The target is the transcriptional repressor DicA from Cyanophyceae.

Target sequence: MAQADVTKFGTPVRPTNLIGPQVRYLRERLGLTQDELAGRLSRYGLELDYVKIGQIENGKRRVIDWELVGFARALGVSVDWLLYGDEGRL

Starting nanobody binder, numbered sequentially along the chain: DVQLVESGGGLVQPGGSLRLSCVASGFTFSHSFMGWVRQAPGKGLEWVSEITQGGTTIYADSVKGRFAISRDNAKNTLYLQMNRLKPEDTAVYYCARGEVSKGSIKYAGQGTQVTVSS

Here is the predicted structure of the unmutated complex.
């Protein structure tokens, strides 16, 4: 799929991050608050407080590549699942 | 070809224990969510437990604290340790590939019968 740029008349064609929905879904399924997830992430070297996690989950904050790896490790999932969910999508 | 082969079912008295196993082949086991679902006589499928690629576990409320799911990615094997079994746990138990807690089941095995009876 070709990457598209935001124009002055259009909305972005790509989301701010891909992982927010999967992070929220699994965090809630595990019964974790955003602050508890922040604690897990700190063990993997991520300095993301509950505000930033909320921003990520709501699609308000970008996620850089080493943060992506940290989320995957903290939640015990593959990077592929974190990006796309159901493995059958790819 | 994808294969999921369950074993370890049987007849047990209430309060007893069983350990189910499931050997998987035909897909990259370590890249998949895996889980257990069960079907009691005359009822629909009910998810029991799920385990992520990295070993994070999720349980249905009805089994939490009594059952323990685990996986050995090196042996392509999924396990379910069932303790303090109750008559309502009587069902055919299926090993499943997918996010079973969401009802997303890609493949399921033939099942193994668990009967809990006094």
């Amino acid at each position: 799929m070709a990457q598209a740029d935001v124009t002055k008349f259009g909305t972005p064609v790509r989301p701010t991050n891909l992982i927010g929905p999967q992070v929220r879904y699994l965090r809630e399924r595990l019964g974790l608050t955003q602050d508890e997830l922040a604690g897990r992430l700190s063990r993997y070297g991520l300095e993301l407080d509950y505000v930033k996690i909320g921003q990520i989950e709501n699609g308000k904050r970008r996620v850089i590549d080493w943060e992506l790896v940290g989320f995957a490790r903290a939640l015990g999932v593959s990077v592929d699942w974190l990006l796309y969910g159901d493995e059958g999508r790819l | 070809d994808v294969q999921l082969v369950e074993s370890g079912g049987g007849l047990v008295q209430p309060g007893g224990s069983l350990r189910l196993s499931c050997v998987a082949s035909g897909f990259t086991f370590s890249h998949s969510f895996m889980g257990w679902v069960r079907q009691a006589p005359g009822k629909g499928l009910e998810w029991v437990s799920e385990i992520t690629q990295g070993g994070t576990t999720i349980y249905a409320d009805s089994v939490k604290g009594r059952f323990a799911i685990s996986r050995d990615n090196a042996k392509n094997t999924l396990y379910l340790q069932m303790n303090r079994l109750k008559p309502e746990d009587t069902a055919v138990y299926y090993c499943a590939r997918g996010e079973v807690s969401k009802g997303s089941i890609k493949y399921a095995g033939q099942g193994t019968q668990v009967t809990v009876s006094s």

Every structure described here, and every rise, fall or lack of change in affinity, is computed rather than measured.

## Variant 1: positions 53 and 106

The binder takes two replacements, Q to T at position 53 and K to M at position 106. Q53 lies against target S78, hydrogen bonding to its backbone and side chain, while K106 forms a salt bridge with target D86. Predicted affinity decreases sharply from the starting design, and no reliable bound arrangement emerges. Threonine may be too short and methionine has no charge, but their effects cannot be separated.

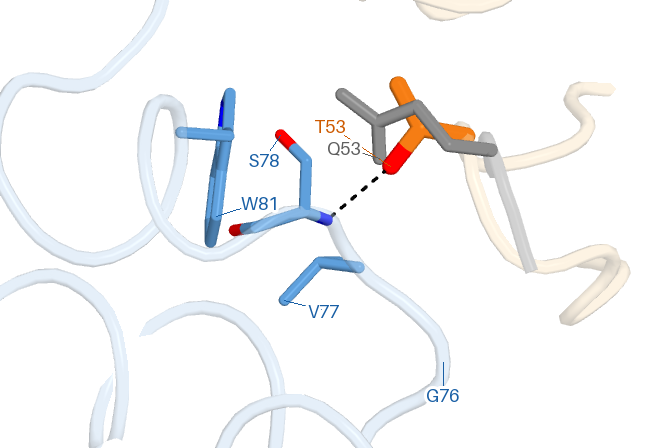
Q to T at position 53, with the old side chain gray, the new one orange, and target G76, V77, S78 and W81 blue. The close-ups each come from a single predicted structure, whose polar contacts are dashed; some don't hold up in repeat predictions, and the text doesn't count them.

## Variant 2: position 52

The replacement is T to Q at position 52, where threonine hydrogen bonds to the backbone of target G76 and rests against V77. It is predicted to impair binding, and the binder's placement becomes uncertain. Glutamine probably carries its polar group too far out for such a close backbone contact.

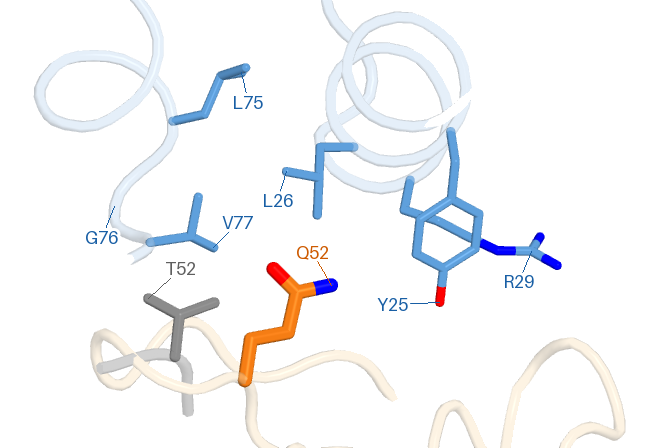
T to Q at position 52, near target L75, G76 and V77.

## Variant 3: positions 56 and 102

T to N at position 56 accompanies K to Y at position 102. T56 contacts target L30 and hydrogen bonds to the L75 backbone; K102 leans on target Y25. The pair is predicted to impair binding severely, leaving no well-defined complex. Losing threonine's mix of methyl and hydroxyl groups could be responsible, as could the bulk of the new ring.

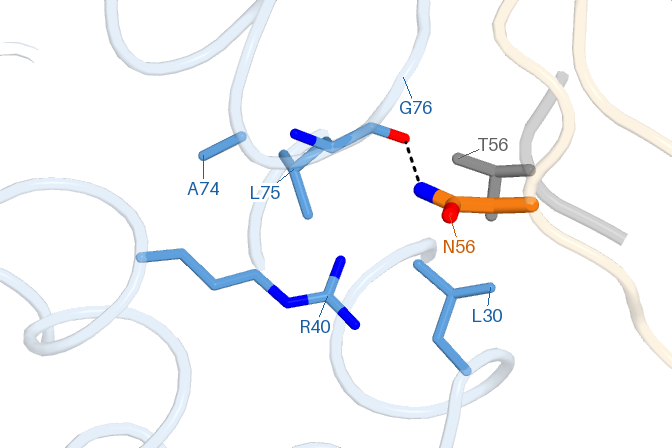
T to N at position 56, beside target L30, L75 and G76.

## Variant 4: position 104

S to N at position 104 alters a residue that only grazes target D86. Predicted affinity is essentially unchanged, and the starting design remains the running best. Asparagine makes the same marginal contact, suggesting that neither side chain contributes much.

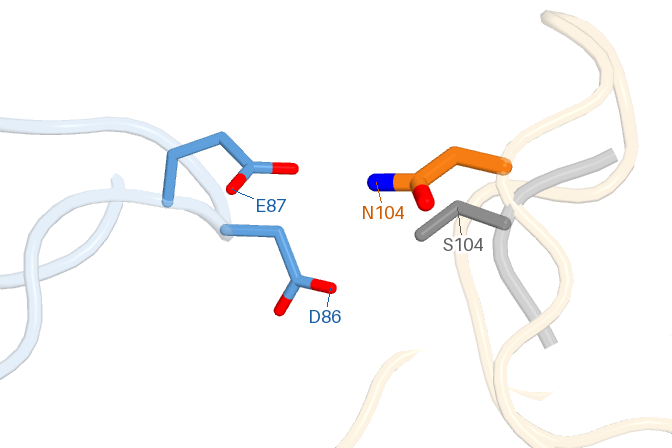
S to N at position 104, near target D86 and E87.

## Variant 5: position 58

This variant has I to E at position 58, where isoleucine just reaches L26, R29 and L30 on a target helix. Predicted affinity decreases greatly, and the binder cannot be placed with confidence. Although target R29 offers an opposite charge, stripping water from a carboxylate beside the leucines probably costs more than that attraction returns.

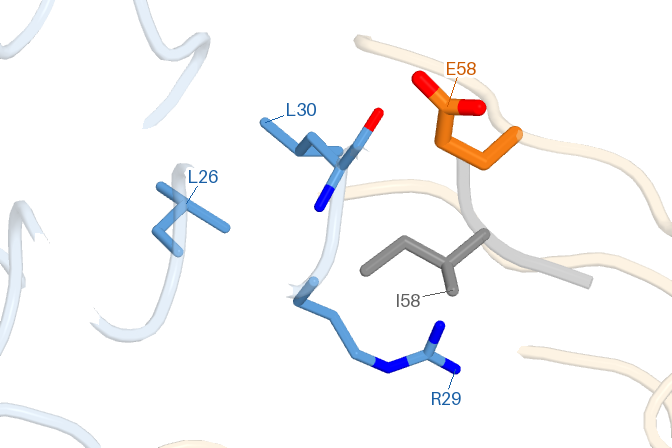
I to E at position 58, facing target L26, R29 and L30.

## Variant 6: position 101

S to W at position 101 enlarges a residue in faint contact with target Y25 and R29. The predicted effect on binding is neutral, and the replacement is not kept. Tryptophan lies against both residues and hydrogen bonds to Y25, but binder E99 loses its hydrogen bond to the target D86 backbone. Gain and loss may cancel.

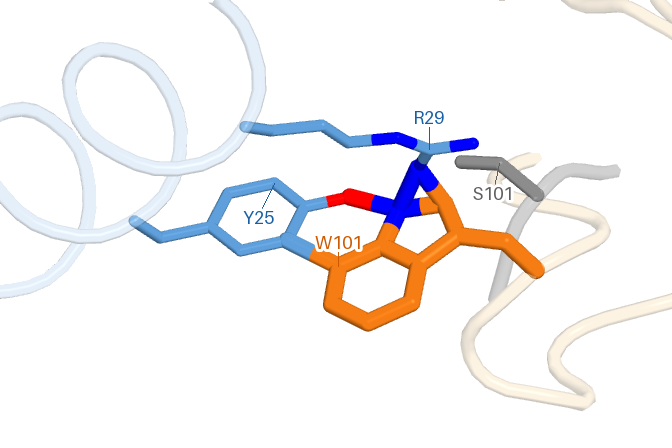
S to W at position 101, with target Y25 and R29.

## Variant 7: positions 31 and 54

H to R at position 31 is combined with G to Y at position 54. H31 has no lasting contact with the target, while G54 shares a backbone-to-backbone hydrogen bond with target G76. Predicted affinity stays about level, so neither replacement is carried forward.

R31 forms a salt bridge with target D80, and Y54 keeps the backbone bond while covering target G76, V77 and S78. Binder E50 also gains a hydrogen bond to target Y25. These added contacts do not explain the neutral result.

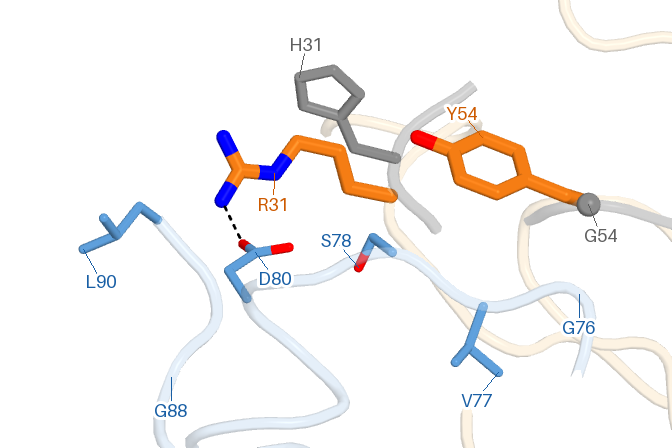
G to Y at position 54 and H to R at position 31, with target G76, V77, S78 and D80.

## Variant 8: position 53

Q to R at position 53 exchanges the glutamine that hydrogen bonds to target S78. A large decrease in predicted affinity follows, with no dependable model of the complex. Arginine is longer, charged and unable to accept hydrogen bonds with its side chain, so it probably cannot reproduce the amide's fit.

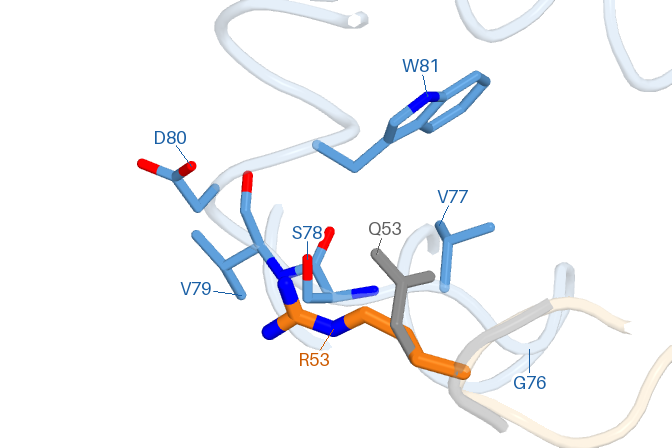
Q to R at position 53, overlaid on the earlier design's pose, near target S78, V79, D80 and W81.

## Variant 9: position 58

The replacement I to F at position 58 changes the residue that skims target L26, R29 and L30. Predicted affinity increases greatly, and this variant becomes the running best.

Phenylalanine settles against these same residues, and binder E50 gains a salt bridge with target R29. The ring probably fills space that isoleucine leaves open, covering the leucines and the hydrocarbon stem of the arginine. It may also help orient R29 toward E50.

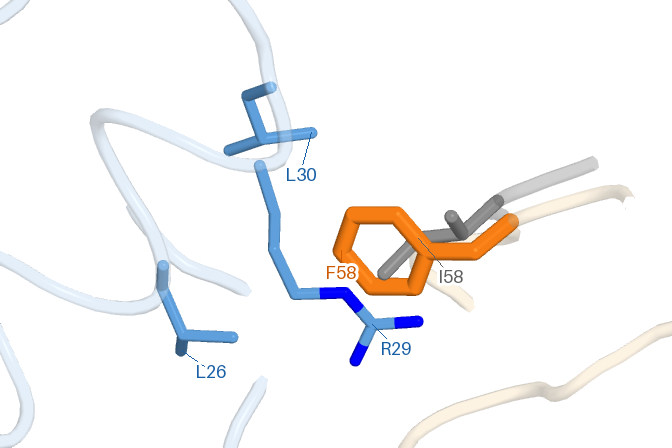
I to F at position 58, facing target L26, R29 and L30.

## Variant 10: positions 53 and 55

With F58 in place, Q to V at position 53 is paired with G to T at position 55. Q53 hydrogen bonds to target S78, and G55 brushes target G76. Together the replacements are predicted to impair binding heavily, and the bound geometry is unresolved. Valine lacks a polar group and threonine may strain the binder's loop; either could contribute.

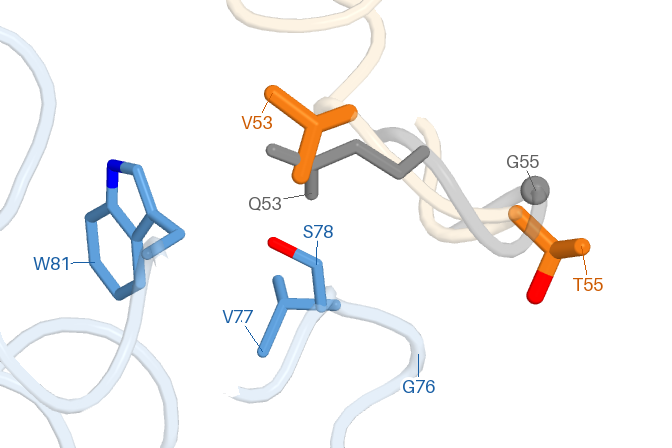
Q to V at position 53 and G to T at position 55, near target G76, V77 and S78.

## Variant 11: position 99

E to R at position 99 reverses a charge. E99 contacts target W81 and D86, hydrogen bonding to the W81 side chain and the D86 backbone, with its negative charge close to that of D86. Predicted affinity decreases steeply.

Arginine forms a salt bridge with D86, hydrogen bonds to target Y25 and still contacts W81. However, glutamate's hydrogen bonds disappear, as do those between binder Q53 and target S78. That network appears to matter more than pairing opposite charges.

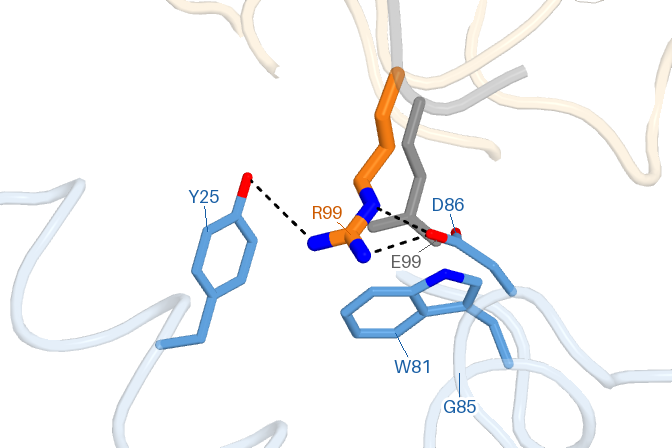
E to R at position 99, among target Y25, W81, G85 and D86.

## Variant 12: position 58

F to W at position 58 enlarges the ring seated on target L26, R29 and L30. This is predicted to impair binding strongly. Tryptophan retains those neighbours and adds a hydrogen bond to the R29 backbone, so the contacts alone do not account for the loss. The larger ring may fit the available space less comfortably.

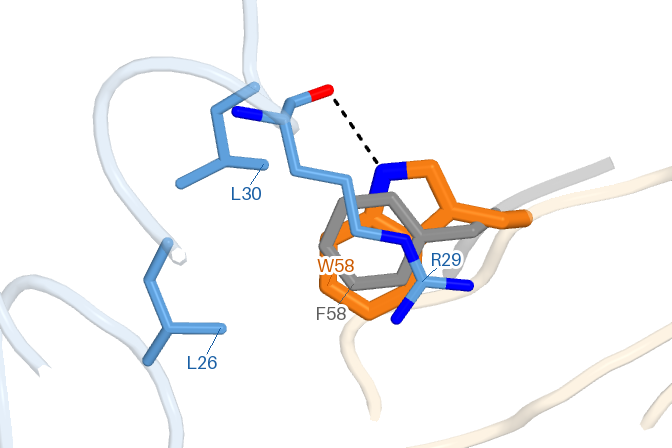
F to W at position 58, against target L26, R29 and L30.

## Variant 13: position 53

Q to S at position 53 shortens the side chain that hydrogen bonds to target S78. Predicted affinity decreases markedly, and no trustworthy placement is found. Serine is polar but probably lacks the reach. Taken with the arginine result, this suggests that the site needs both glutamine's length and its amide.

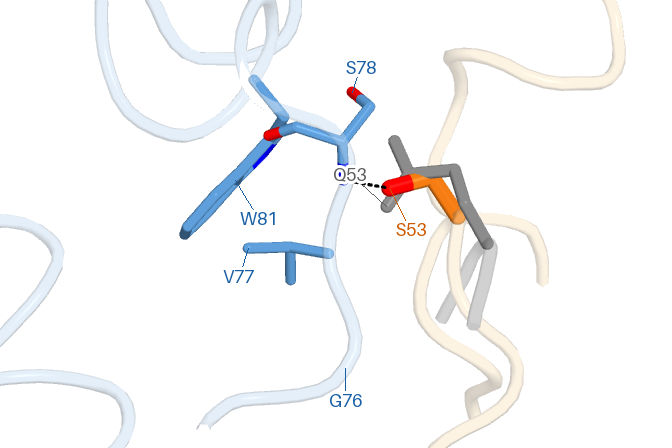
Q to S at position 53, near target V77, S78 and W81.

## Variant 14: positions 50 and 52

E to Q at position 50 comes with T to R at position 52. E50 makes the salt bridge to target R29, while T52 bonds to the target G76 backbone and touches V77. The combination is predicted to impair binding severely, and its contacts cannot be assigned reliably. Loss of the charge pair may contribute, and arginine, like glutamine earlier, may be too long for position 52.

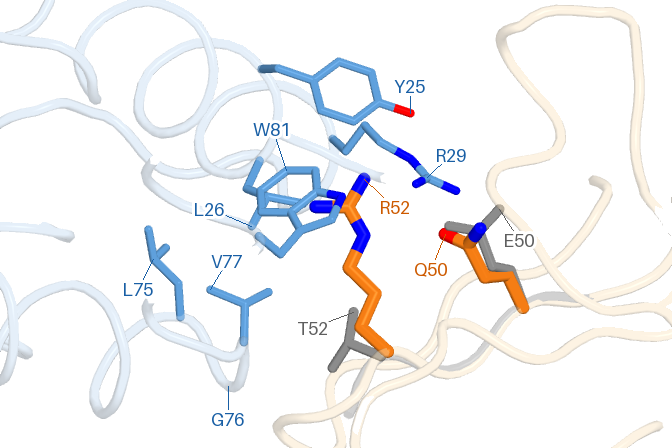
T to R at position 52 and E to Q at position 50, overlaid on the earlier design's pose, with target R29, G76 and V77.

## Variant 15: positions 27 and 54

The replacements are F to I at position 27 and G to N at position 54. F27 makes no persistent target contact; G54 bonds through its backbone to target G76. Predicted affinity decreases by a wide margin. I27 lightly touches target L90, and N54 keeps the backbone bond while resting on G76. Nothing in these contacts explains the drop, which may instead reflect altered loop shapes in the binder.

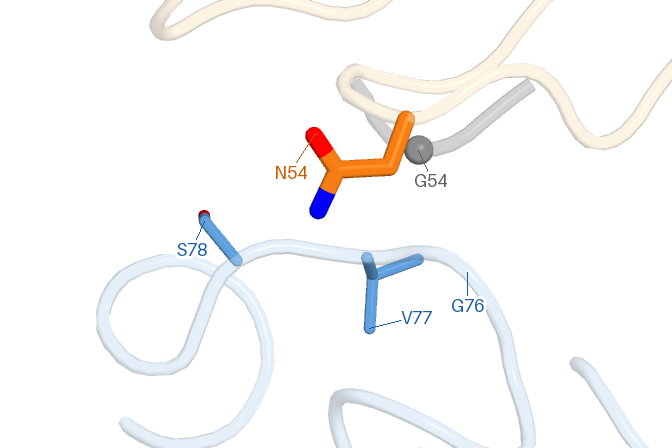
G to N at position 54, beside target G76, V77 and S78.

## Variant 16: positions 27 and 32

F to Y at position 27 is joined by S to F at position 32. F27 has no regular partner on the target, and S32 only grazes target R89. The pair is predicted to improve binding, and both replacements join F58 in the running best.

Y27 likewise finds no steady partner, and F32 just reaches target L90. With so little direct contact, the gain may come from better support of the binder's loops, and neither replacement can be credited alone.

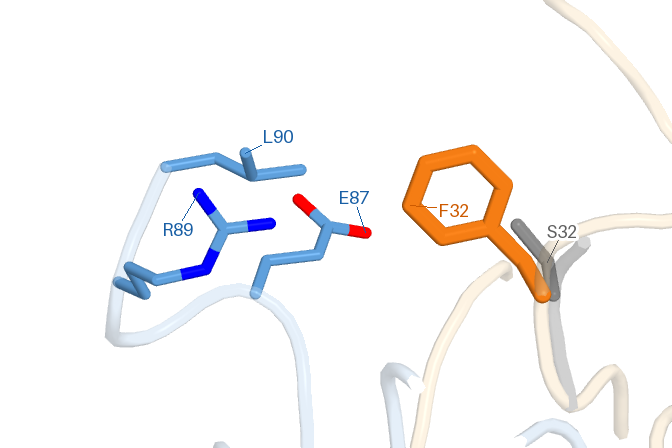
S to F at position 32, near target E87, R89 and L90.

## Variant 17: position 32

F to H at position 32 swaps the ring that brushes target L90 for a smaller, more polar one. Predicted affinity hardly moves, and the running best keeps F32. Histidine makes glancing contact with target E87, R89 and L90, consistent with a peripheral site that accepts either ring.

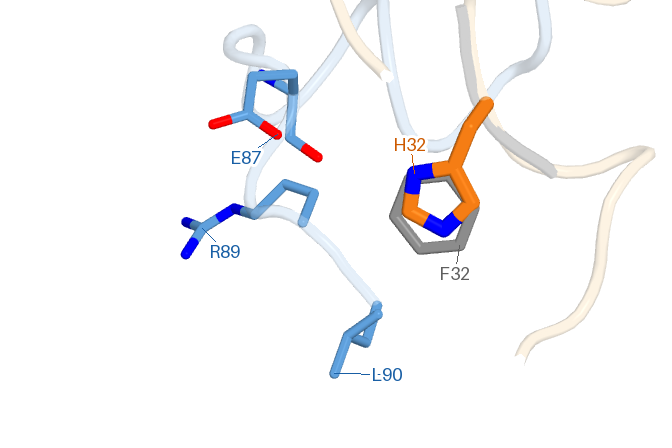
F to H at position 32, near target E87, R89 and L90.

## Variant 18: position 54

G to S at position 54 adds a side chain where the binder's backbone hydrogen bonds to that of target G76. Predicted affinity decreases sharply. Serine touches G76, but the backbone bond is lost, perhaps through a shift in the loop. Tyrosine and asparagine both preserve that bond in earlier paired variants, so it does not strictly require glycine.

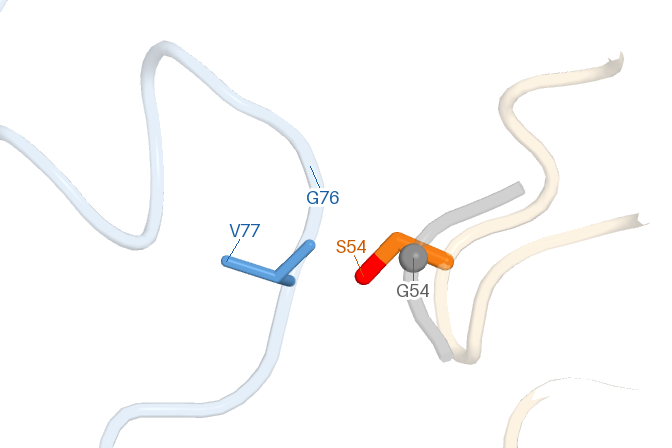
G to S at position 54, beside target G76 and V77.

## The overall best and what the target wants

The overall best is variant 16, which carries F to Y at position 27, S to F at position 32 and I to F at position 58. Its predicted affinity is far above that of the starting design, and its interface is modelled with moderate confidence.

Final binder sequence: DVQLVESGGGLVQPGGSLRLSCVASGYTFSHFFMGWVRQAPGKGLEWVSEITQGGTTFYADSVKGRFAISRDNAKNTLYLQMNRLKPEDTAVYYCARGEVSKGSIKYAGQGTQVTVSS

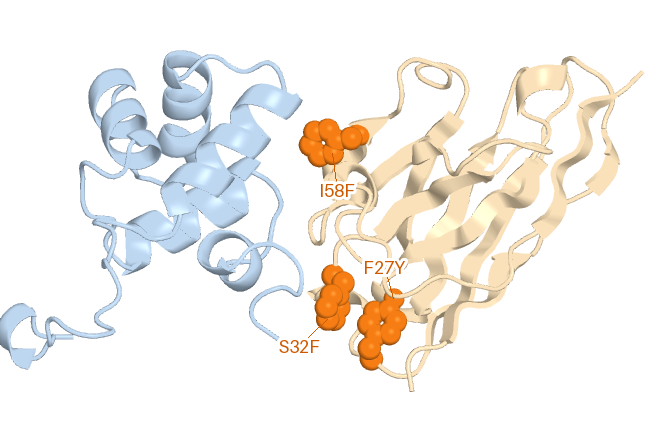
The whole final complex, with the target pale blue, the binder pale orange and the side chains that differ from the start as orange spheres.

On the target helix bearing L26, R29 and L30, the predictions favor phenylalanine at binder position 58 over isoleucine, tryptophan or glutamate. Nearby, binder E50 pairs with target R29 and binder K102 rests on target Y25, although neither is tested alone.

Along target L75 to S78, they favor closely fitted hydrogen bonds, mostly to backbone. These come from a compact threonine at binder position 52, glutamine's amide at 53, glycine at 54 and threonine at 56, the last tested only in a pair. At target W81 and D86, they favor the hydrogen bond acceptor E99 in the binder over arginine, despite the neighbouring negative charge. At the edge, binder Y27 and F32 are favored together, while positions 32, 101 and 104 each tolerate an alternative.

The predictions argue against lengthening the side chain at position 52, replacing Q53, reversing the charge at 99 or disturbing the backbone bond at 54. Extra contacts alone do not ensure higher predicted affinity, particularly when existing hydrogen bonds are lost in exchange.